The surface that this binder covered on CheW, a chemotaxis protein from Fibrobacter sp., consisted mostly of β-strands, with a hydrophobic centre and polar and charged groups around the rim. All structures and outcomes described here were computed, and none came from a binding measurement.

Target sequence: MSENLEVNVDNSLLVATFTIDNASFGIDANLVQEVVQVRKNSPVHHAPRYIRGVMNLRGRVITIVDLGEKLSLGEIPHCDENRILIVEWKQEYVGLLVDKITEVVPIEKSLVREPPGNVHGVQASLIAGVFQNASGLLIGLLDTNKILDVDENEYTGVSNIKKE

Starting minibinder, 63 residues: NYEYYKNRLRKFLRELKNEPGLSPAKVRQQGEIYARIIFAADDVPPDIAKEILEEVLEEVLSE

Predicted complex (target, then binder):
């Protein structure tokens, strides 16, 4: 048993928070490998709208997901405060474009509530839970599986060819 | 300048230490995650971010 890789069953979750269209969201901070500024990137022809483009990061091609488009909140406008969170998912790296990174906070899991029908205009199916920060601001914890996993329905709608 | 970032990290790590049973290794791991995200988001040079992290970790873990 790897003691250095022990399953931590503590009652907290570490959340990286950020804004999109003036609303606050977060993801599991443990997934974030790196944060970079938005740089020159190449468009991807015929990709889904939420694919902003691709970028080269130290020889690795990283797909950039516009979380504003992914969440149906509209394209994230170009701004110097924009950041890309590089996350590792299923042994691939993906860049998540956000308006601005705000904080990293530990949250007691018992304080995370089931999302209502939508959170900040985002359908609950994309939200794993909601919590309030110390200032009382509501934060929508994104469902990483729904945001990053491509299922058959999402593929057939844009990038995956219809099977029939 | 860098004192601002030290204070932010210090506050974060002290909040973590209030959790019962959190090992020093886990506190270090969480501090590394914080620095990787927040200091990078604010364009703190990597060398400086590492110095801040180690200084504050040493301070907090010795309390």
């Amino acid at each position: 048993m790897s003691e250095n890789l022990e399953v931590n069953v503590d009652n907290s979750l570490l959340v990286a928070t950020f804004t999109i269209d003036n609303a606050s969201f977060g993801i599991d901070a443990n997934l974030v490998q790196e944060v970079v500024q938005v740089r020159k990137n190449s468009p991807v022809h015929h990709a889904p709208r939420y694919i902003r483009g691709v970028m080269n990061l130290r020889g690795r091609v990283i797909t950039i997901v516009d979380l504003g488009e992914k969440l149906s909140l509209g394209e994230i406008p170009h701004c110097d405060e924009n950041r890309i969170l590089i996350v590792e998912w299923k042994q691939e790296y993906v860049g998540l474009l956000v308006d601005k990174i705000t904080e990293v906070v530990p949250i007691e899991k018992s304080l995370v509530r089931e999302p209502p029908g939508n959170v900040h205009g985002v359908q609950a199916s994309l939200i794993a839970g909601v919590f309030q920060n110390a200032s009382g601001l509501l934060i929508g914890l994104l469902d990483t599986n729904k945001i990053l996993d491509v299922d058959e329905n999402e593929y057939t709608g844009v990038s995956n060819i219809k099977k029939e | 300048n860098y004192e601002y970032y030290k204070n932010r990290l210090r506050k974060f790590l002290r909040e973590l230490k209030n959790e019962p049973g959190l090992s020093p290794a886990k506190v270090r791991q969480q501090g590394e995650i914080y620095a990787r995200i927040i200091f990078a988001a604010d364009d703190v040079p990597p060398d400086i971010a590492k110095e801040i992290l180690e200084e504050v970790l040493e301070e907090v873990l010795s309390e």

Two binder helices lay against this surface. From helix 1, F12 rested on target L14, V104 and P106, while R8 formed a salt bridge with target E103. From helix 2, I37 sat among target A16, A29, V32, V35 and V104. In the following loop, D43 paired with target R83. Each mutant was made from the running best, initially this starting design. Below, residues belong to the binder unless marked as the target's.

## Mutant 1: E19→T, I33→A

Set against the running best, the mutant with E19→T and I33→A was indistinguishable in predicted binding. Threonine gave up the hydrogen bond from helix 1 to target S12. On helix 2, I33 had rested on target L14 and A29, whereas the smaller alanine only grazed target L14 and N30. The R8 salt bridge and an R36 hydrogen bond also disappeared. These losses carried no evident cost, which the contacts did not explain, and the starting design stayed.

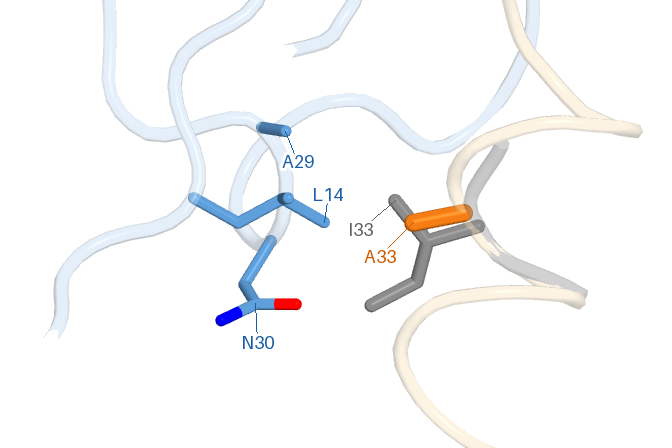
I33→A near target L14, A29 and N30, with the old side chain gray, the new one orange and target residues blue. In every panel, a dashed line is a polar contact in that particular model; the text counts only contacts that most of the models share.

## Mutant 2: E19→T, Q30→K

With E19→T and Q30→K, the binder's predicted hold on the target was stronger. Position 19 again lost its hydrogen bond. On helix 2, lysine kept the contact that glutamine had made with target L14 and added a salt bridge to target D10, against which loop residue L22 now also settled. Lysine can suit such a boundary because it has a hydrocarbon stem and a charged tip. That may have contributed, although neither change was tested alone. Both were carried forward.

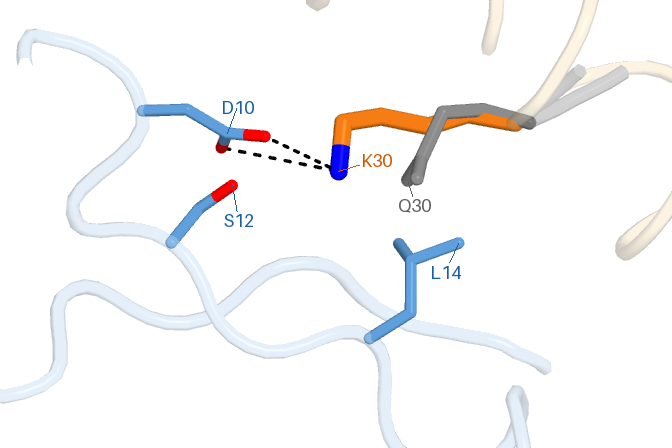
Q30→K beside target D10, S12 and L14.

## Mutant 3: K30→R, I33→T

Together, K30→R and I33→T left predicted binding about where it was. Arginine preserved lysine's contacts with target D10 and L14 and added hydrogen bonds to target S12, while L22 lost its contact. Threonine, β-branched like isoleucine, still lay against target L14 and A29. Extra hydrogen bonds need not bring a net gain, since polar groups must shed water to form them. Neither change was kept.

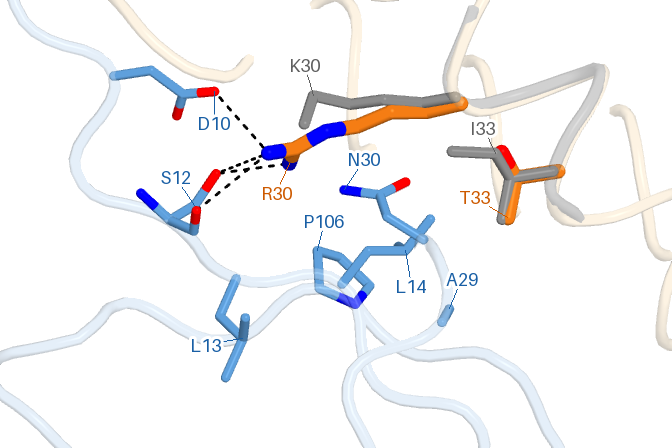
K30→R and I33→T with target D10, S12, L14 and A29.

## Mutant 4: F12→N, R36→L

After F12→N and R36→L, the binder was predicted to hold on far more loosely than the running best. It could not be placed reliably, so only the old contacts offered clues. F12 had covered hydrophobic target L14, V104 and P106, a poor setting for a small polar amide. R36, on helix 2, had donated hydrogen bonds to the backbone of target V32 and Q33, which a leucine side chain cannot do. Either loss could have mattered, and both changes were dropped.

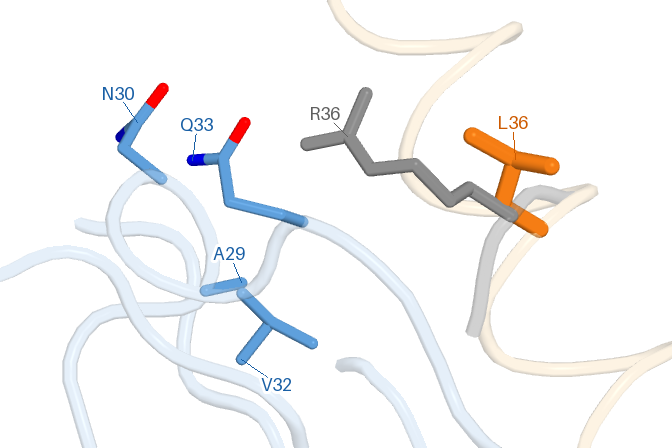
R36→L near target V32 and Q33, with the mutant laid onto the earlier design's pose.

## Mutant 5: K30→W, I33→Y

Compared with the running best, the mutant with K30→W and I33→Y showed much the same computed binding. Tryptophan gave up the salt bridge to target D10 but spread over target S12, L13, L14 and P106. Tyrosine kept target L14 and exchanged target A29 for N30. Elsewhere, R8, F12 and L22 each lost an interaction. Broad aromatic packing may have offset those losses. The running best was unchanged.

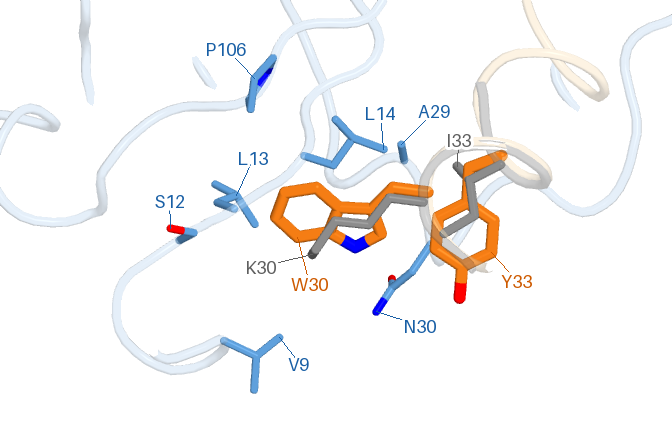
K30→W and I33→Y among target S12, L13, L14, N30 and P106.

## Mutant 6: L22→N, D42→N

In the mutant with L22→N and D42→N, the modelled hold was stronger. L22 had leaned on target D10, which asparagine scarcely reached, and position 42 on helix 2 had no lasting target contact before or after. The gains appeared elsewhere, as hydrogen bonds from R8 to the backbone of target T102 and from K30 to target S12. A small adjustment in how the binder sat was possible, but contacts at the changed positions did not explain the result. Both changes joined the running best.

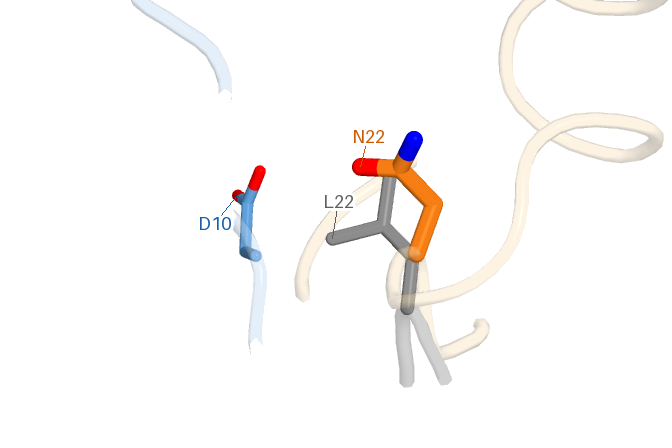
L22→N next to target D10.

## Mutant 7: T19→H, K30→E

Basically, T19→H and K30→E pushed predicted binding neither up nor down. Glutamate still lay on target L14, but it lost lysine's polar contacts and brought a negative charge close to target D10. Meanwhile histidine made a hydrogen bond to target E108, where threonine had had no steady partner. K26 also bonded to target S12, and I33 reached target N30. These gains may have compensated for the charge reversal, or the salt bridge may have mattered little. Neither change was kept.

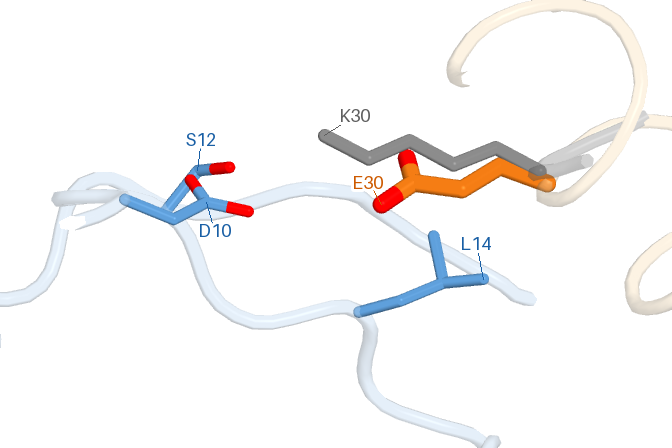
K30→E beside target D10, S12 and L14.

## Mutant 8: F12→T, I37→F

After F12→T and I37→F, the expected grip was far looser than that of the running best, and no dependable arrangement of the complex emerged. Threonine was probably too small to replace the ring over target L14, V104 and P106. Phenylalanine, in turn, may have fitted poorly where I37 had nestled among target A29, V32, V35 and V104. The two effects could not be separated, and the mutant was discarded.

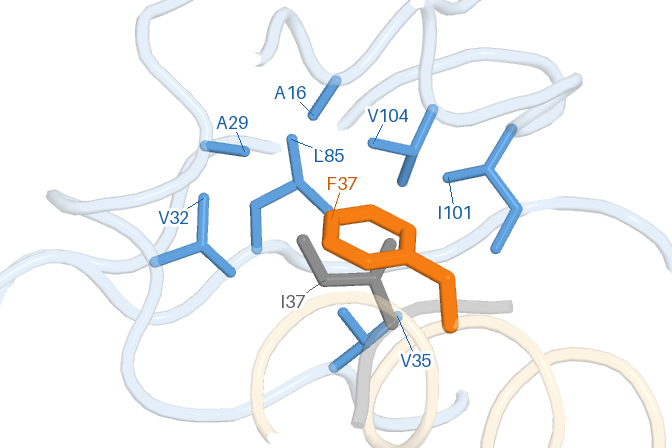
I37→F amid target A29, V32, V35 and V104.

## Mutant 9: K26→Y, K30→T, D43→N

Set against the running best, the combination of K26→Y, K30→T and D43→N was inferior in predicted binding. On helix 2, K26 had only brushed target D10, whereas tyrosine lay against target V7 and V9 and bonded to target S12. However, T30 retained only target L14, and neutral N43 kept the hydrogen bond to target Q37 without the salt bridge to target R83. F12 also slipped off target L14 and V104, and R8 lost its backbone hydrogen bond. The losses apparently outweighed the new rim contacts, and nothing was carried forward.

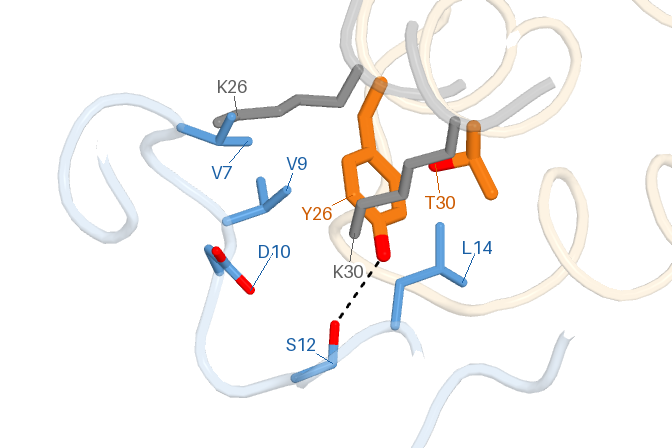
K26→Y and K30→T with target V7, V9, D10, S12 and L14.

## Mutant 10: G21→K, A41→S

With G21→K and A41→S, the computed hold was weaker. Loop residue G21 had skimmed target V9 and D10, while lysine found no stable partner. On helix 2, serine kept alanine's backbone hydrogen bond to target R83 and its packing against target I101. The contacts thus explained little. The loop may have needed glycine's flexibility, or a hydroxyl may have been unfavorable beside a hydrophobic residue. Both changes were dropped.

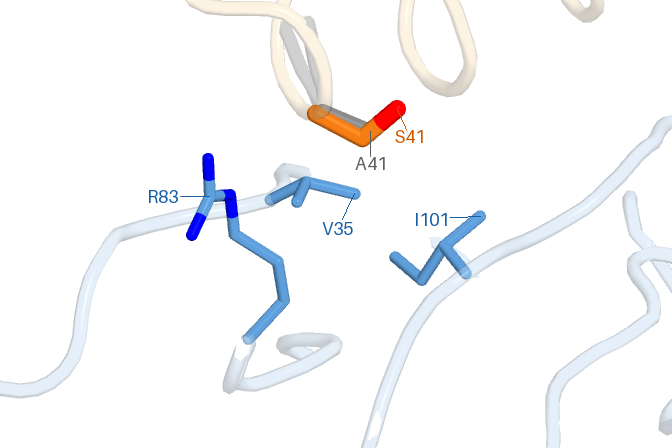
A41→S near target V35, R83 and I101.

## Mutant 11: L16→F, I38→L

Together, L16→F and I38→L pushed predicted binding downward. On helix 1, phenylalanine kept leucine's contact with target P106 and added target L14. On helix 2, L38 touched target E103 and V104 as isoleucine had. Yet R8 lost its salt bridge, F12 left target P106, and K30 lost its bond to target S12. Even swaps between hydrophobic residues alter shape, and these may have displaced their neighbours. The running best stayed.

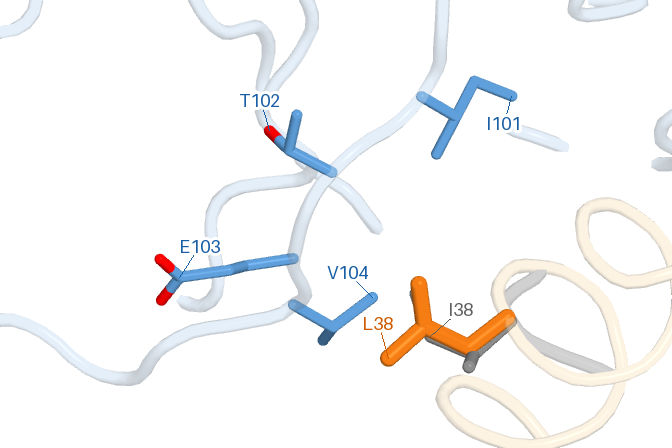
I38→L against target I101, T102, E103 and V104.

## Mutant 12: R8→K, F12→L

After R8→K and F12→L, the binder was modelled as holding on much more loosely, and its position was uncertain. R8 had engaged both target E103 and the backbone of target T102, a double role that suits arginine's branched tip better than lysine's amine. Leucine remained hydrophobic but offered less surface than the ring on target L14, V104 and P106. Preserving chemical class seemed insufficient at one or both positions, and neither change was kept.

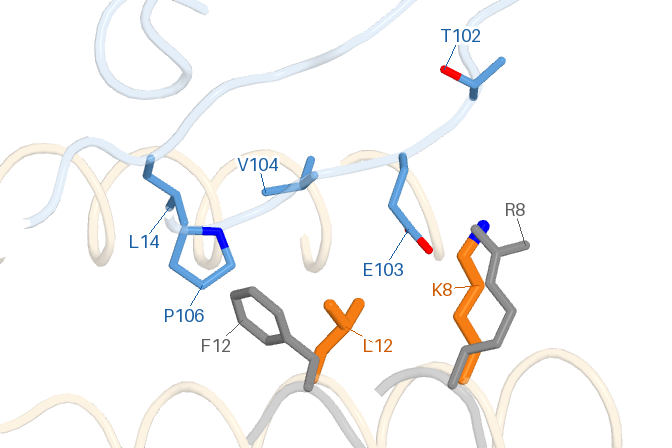
R8→K and F12→L near target L14, T102, E103, V104 and P106, with the mutant laid onto the earlier design's pose.

## Mutant 13: F12→M, Y34→R, I37→F

Compared with the running best, the mutant with F12→M, Y34→R and I37→F was far inferior in predicted binding. All three original residues had met target V104, and Y34 on helix 2 had also hydrogen-bonded to target E103. The binder now adopted a different pose, in which none of the replacements made lasting contact. Disrupting the hydrophobic centre from both helices was a plausible cause. The mutant was discarded.

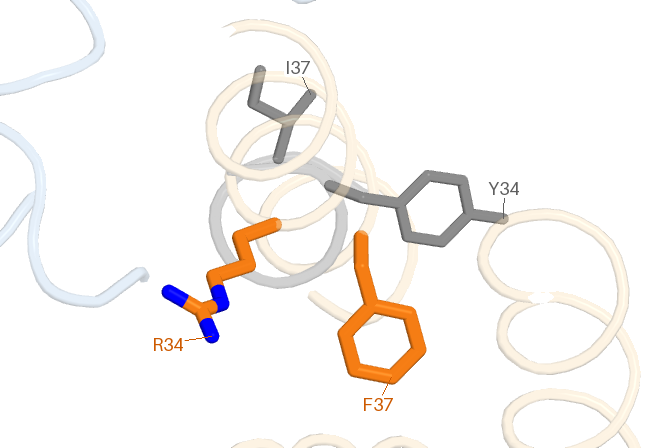
Y34→R and I37→F, with the old binder laid onto the new pose and no target residue close enough to draw.

## Mutant 14: K30→H, D43→Q

With K30→H and D43→Q, the expected hold was much weaker. The old residues had formed salt bridges at separate edges of the site, with target D10 and R83. Both were lost, and the binder sat differently, with H30 bonding to target Q123 and Q43 to the backbone of target N22. The charge pairs may together have helped to orient the binder. Neither change was kept.

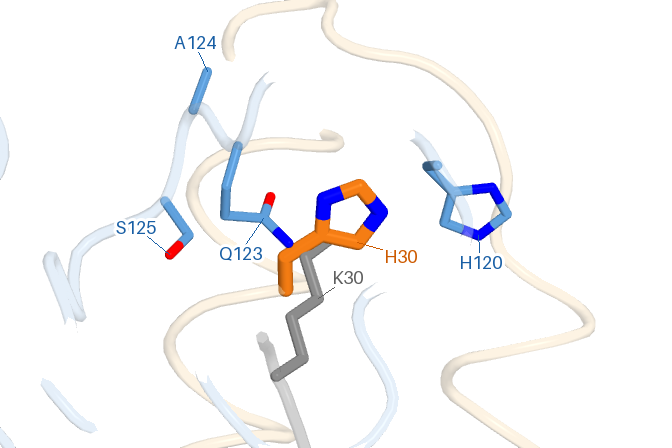
K30→H near target H120, Q123, A124 and S125, with the old binder laid onto the new pose.

## Mutant 15: K26→F, I37→L

Together, K26→F and I37→L pushed computed binding sharply downward. Position 26 merely traded a glancing contact with target D10 for one with target S12. Leucine at 37 still met target A29, V32 and V104 but missed target V35, and K30 lost its salt bridge and hydrogen bond. Leucine and isoleucine differ in branching rather than size, so the pocket may have been selective for shape, although K26→F could have shared the blame. Both were dropped.

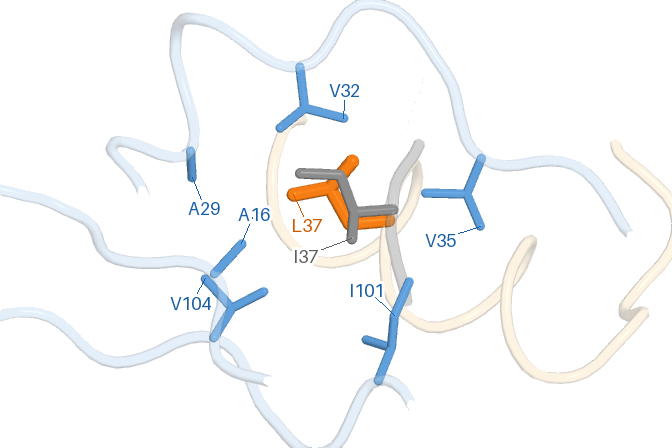
I37→L among target A29, V32, V35 and V104.

## Mutant 16: Y5→L, P20→F, A35→V

After Y5→L, P20→F and A35→V, the binder was predicted to hold on more tightly than the running best. Proline at the end of helix 1 had made no sustained contact, whereas phenylalanine lay across target S12, P106, I107 and E108. Positions 5 and 35 remained off the interface. E15 gained packing against target P106 and Y34 against target E103, while A40 left target V35. The added ring offered the most visible explanation, but the other changes could have acted through the binder's fold. All three were carried forward.

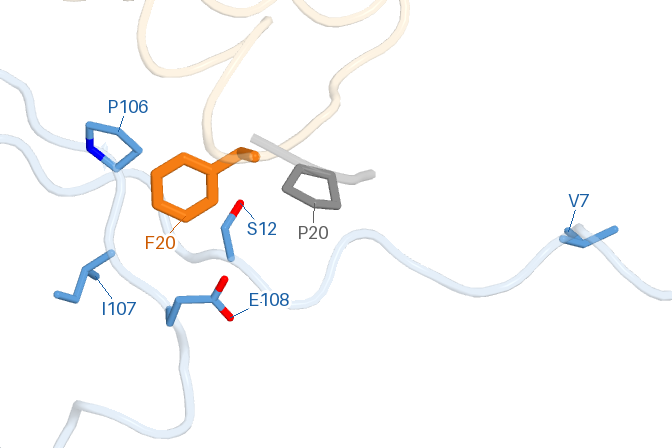
P20→F beside target S12, P106, I107 and E108.

## Mutant 17: K30→Y, I38→T

Set against the running best, the mutant with K30→Y and I38→T had inferior predicted binding. Tyrosine kept target L14 but lost lysine's links to target D10 and S12. Threonine kept target V104 but no longer touched target E103, which also parted from R8 and Y34. I38 may have supported that cluster, since the R8 salt bridge had also vanished in the mutant carrying I38→L. Neither change was kept.

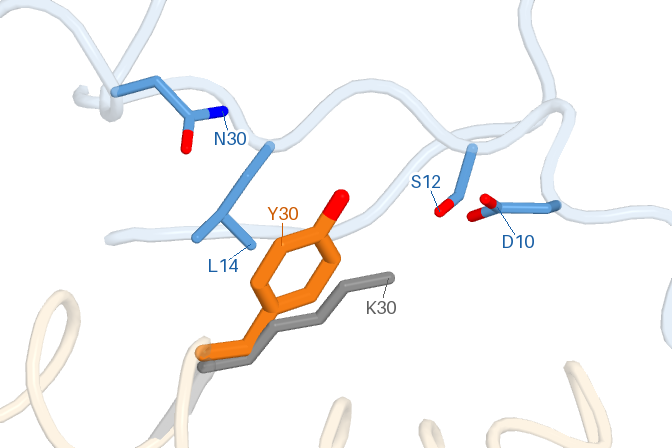
K30→Y near target D10, S12, L14 and N30.

## The overall best design

Mutant 16 was the overall best, with far better predicted binding than the start. It carried Y5→L, E19→T, P20→F, L22→N, Q30→K, A35→V and D42→N.

Final sequence: NYEYLKNRLRKFLRELKNTFGNSPAKVRQKGEIYVRIIFAANDVPPDIAKEILEEVLEEVLSE

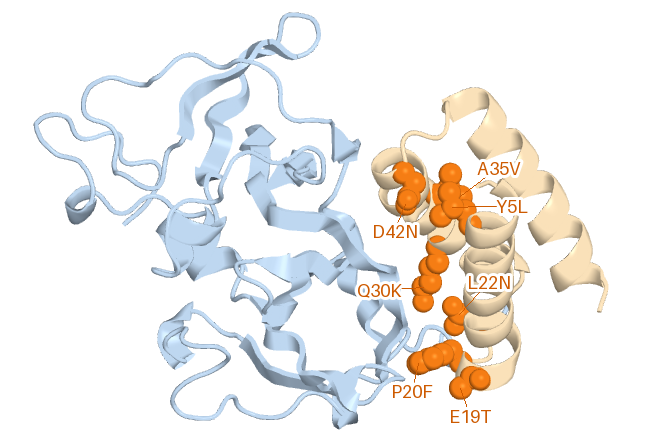
The whole final complex, with the target pale blue, the binder pale orange and side chains that differ from the start as orange spheres.

## What this target wanted

The predictions favored a closely fitted hydrophobic centre, with phenylalanine at 12 over target L14, V104 and P106, and isoleucine at 37 among target A29, V32, V35 and V104. Every mutant replacing either fared far worse, although each also carried other changes. The best design surrounded this centre with Y34, I38 and a small A41, and extended it with an aromatic ring at 20.

At the rim, the predictions favored keeping R8 by target E103, R36 by the backbone of target V32 and Q33, and an acidic D43 by target R83. Lysine at 30 suited target D10, S12 and L14, but mutants with arginine, tryptophan or glutamate there held level, and position 33 was also tolerant. The changes to avoid, on this computed evidence, were neutralizing D43, putting polar side chains into the hydrophobic centre, and reshaping that centre even with similar hydrophobic residues.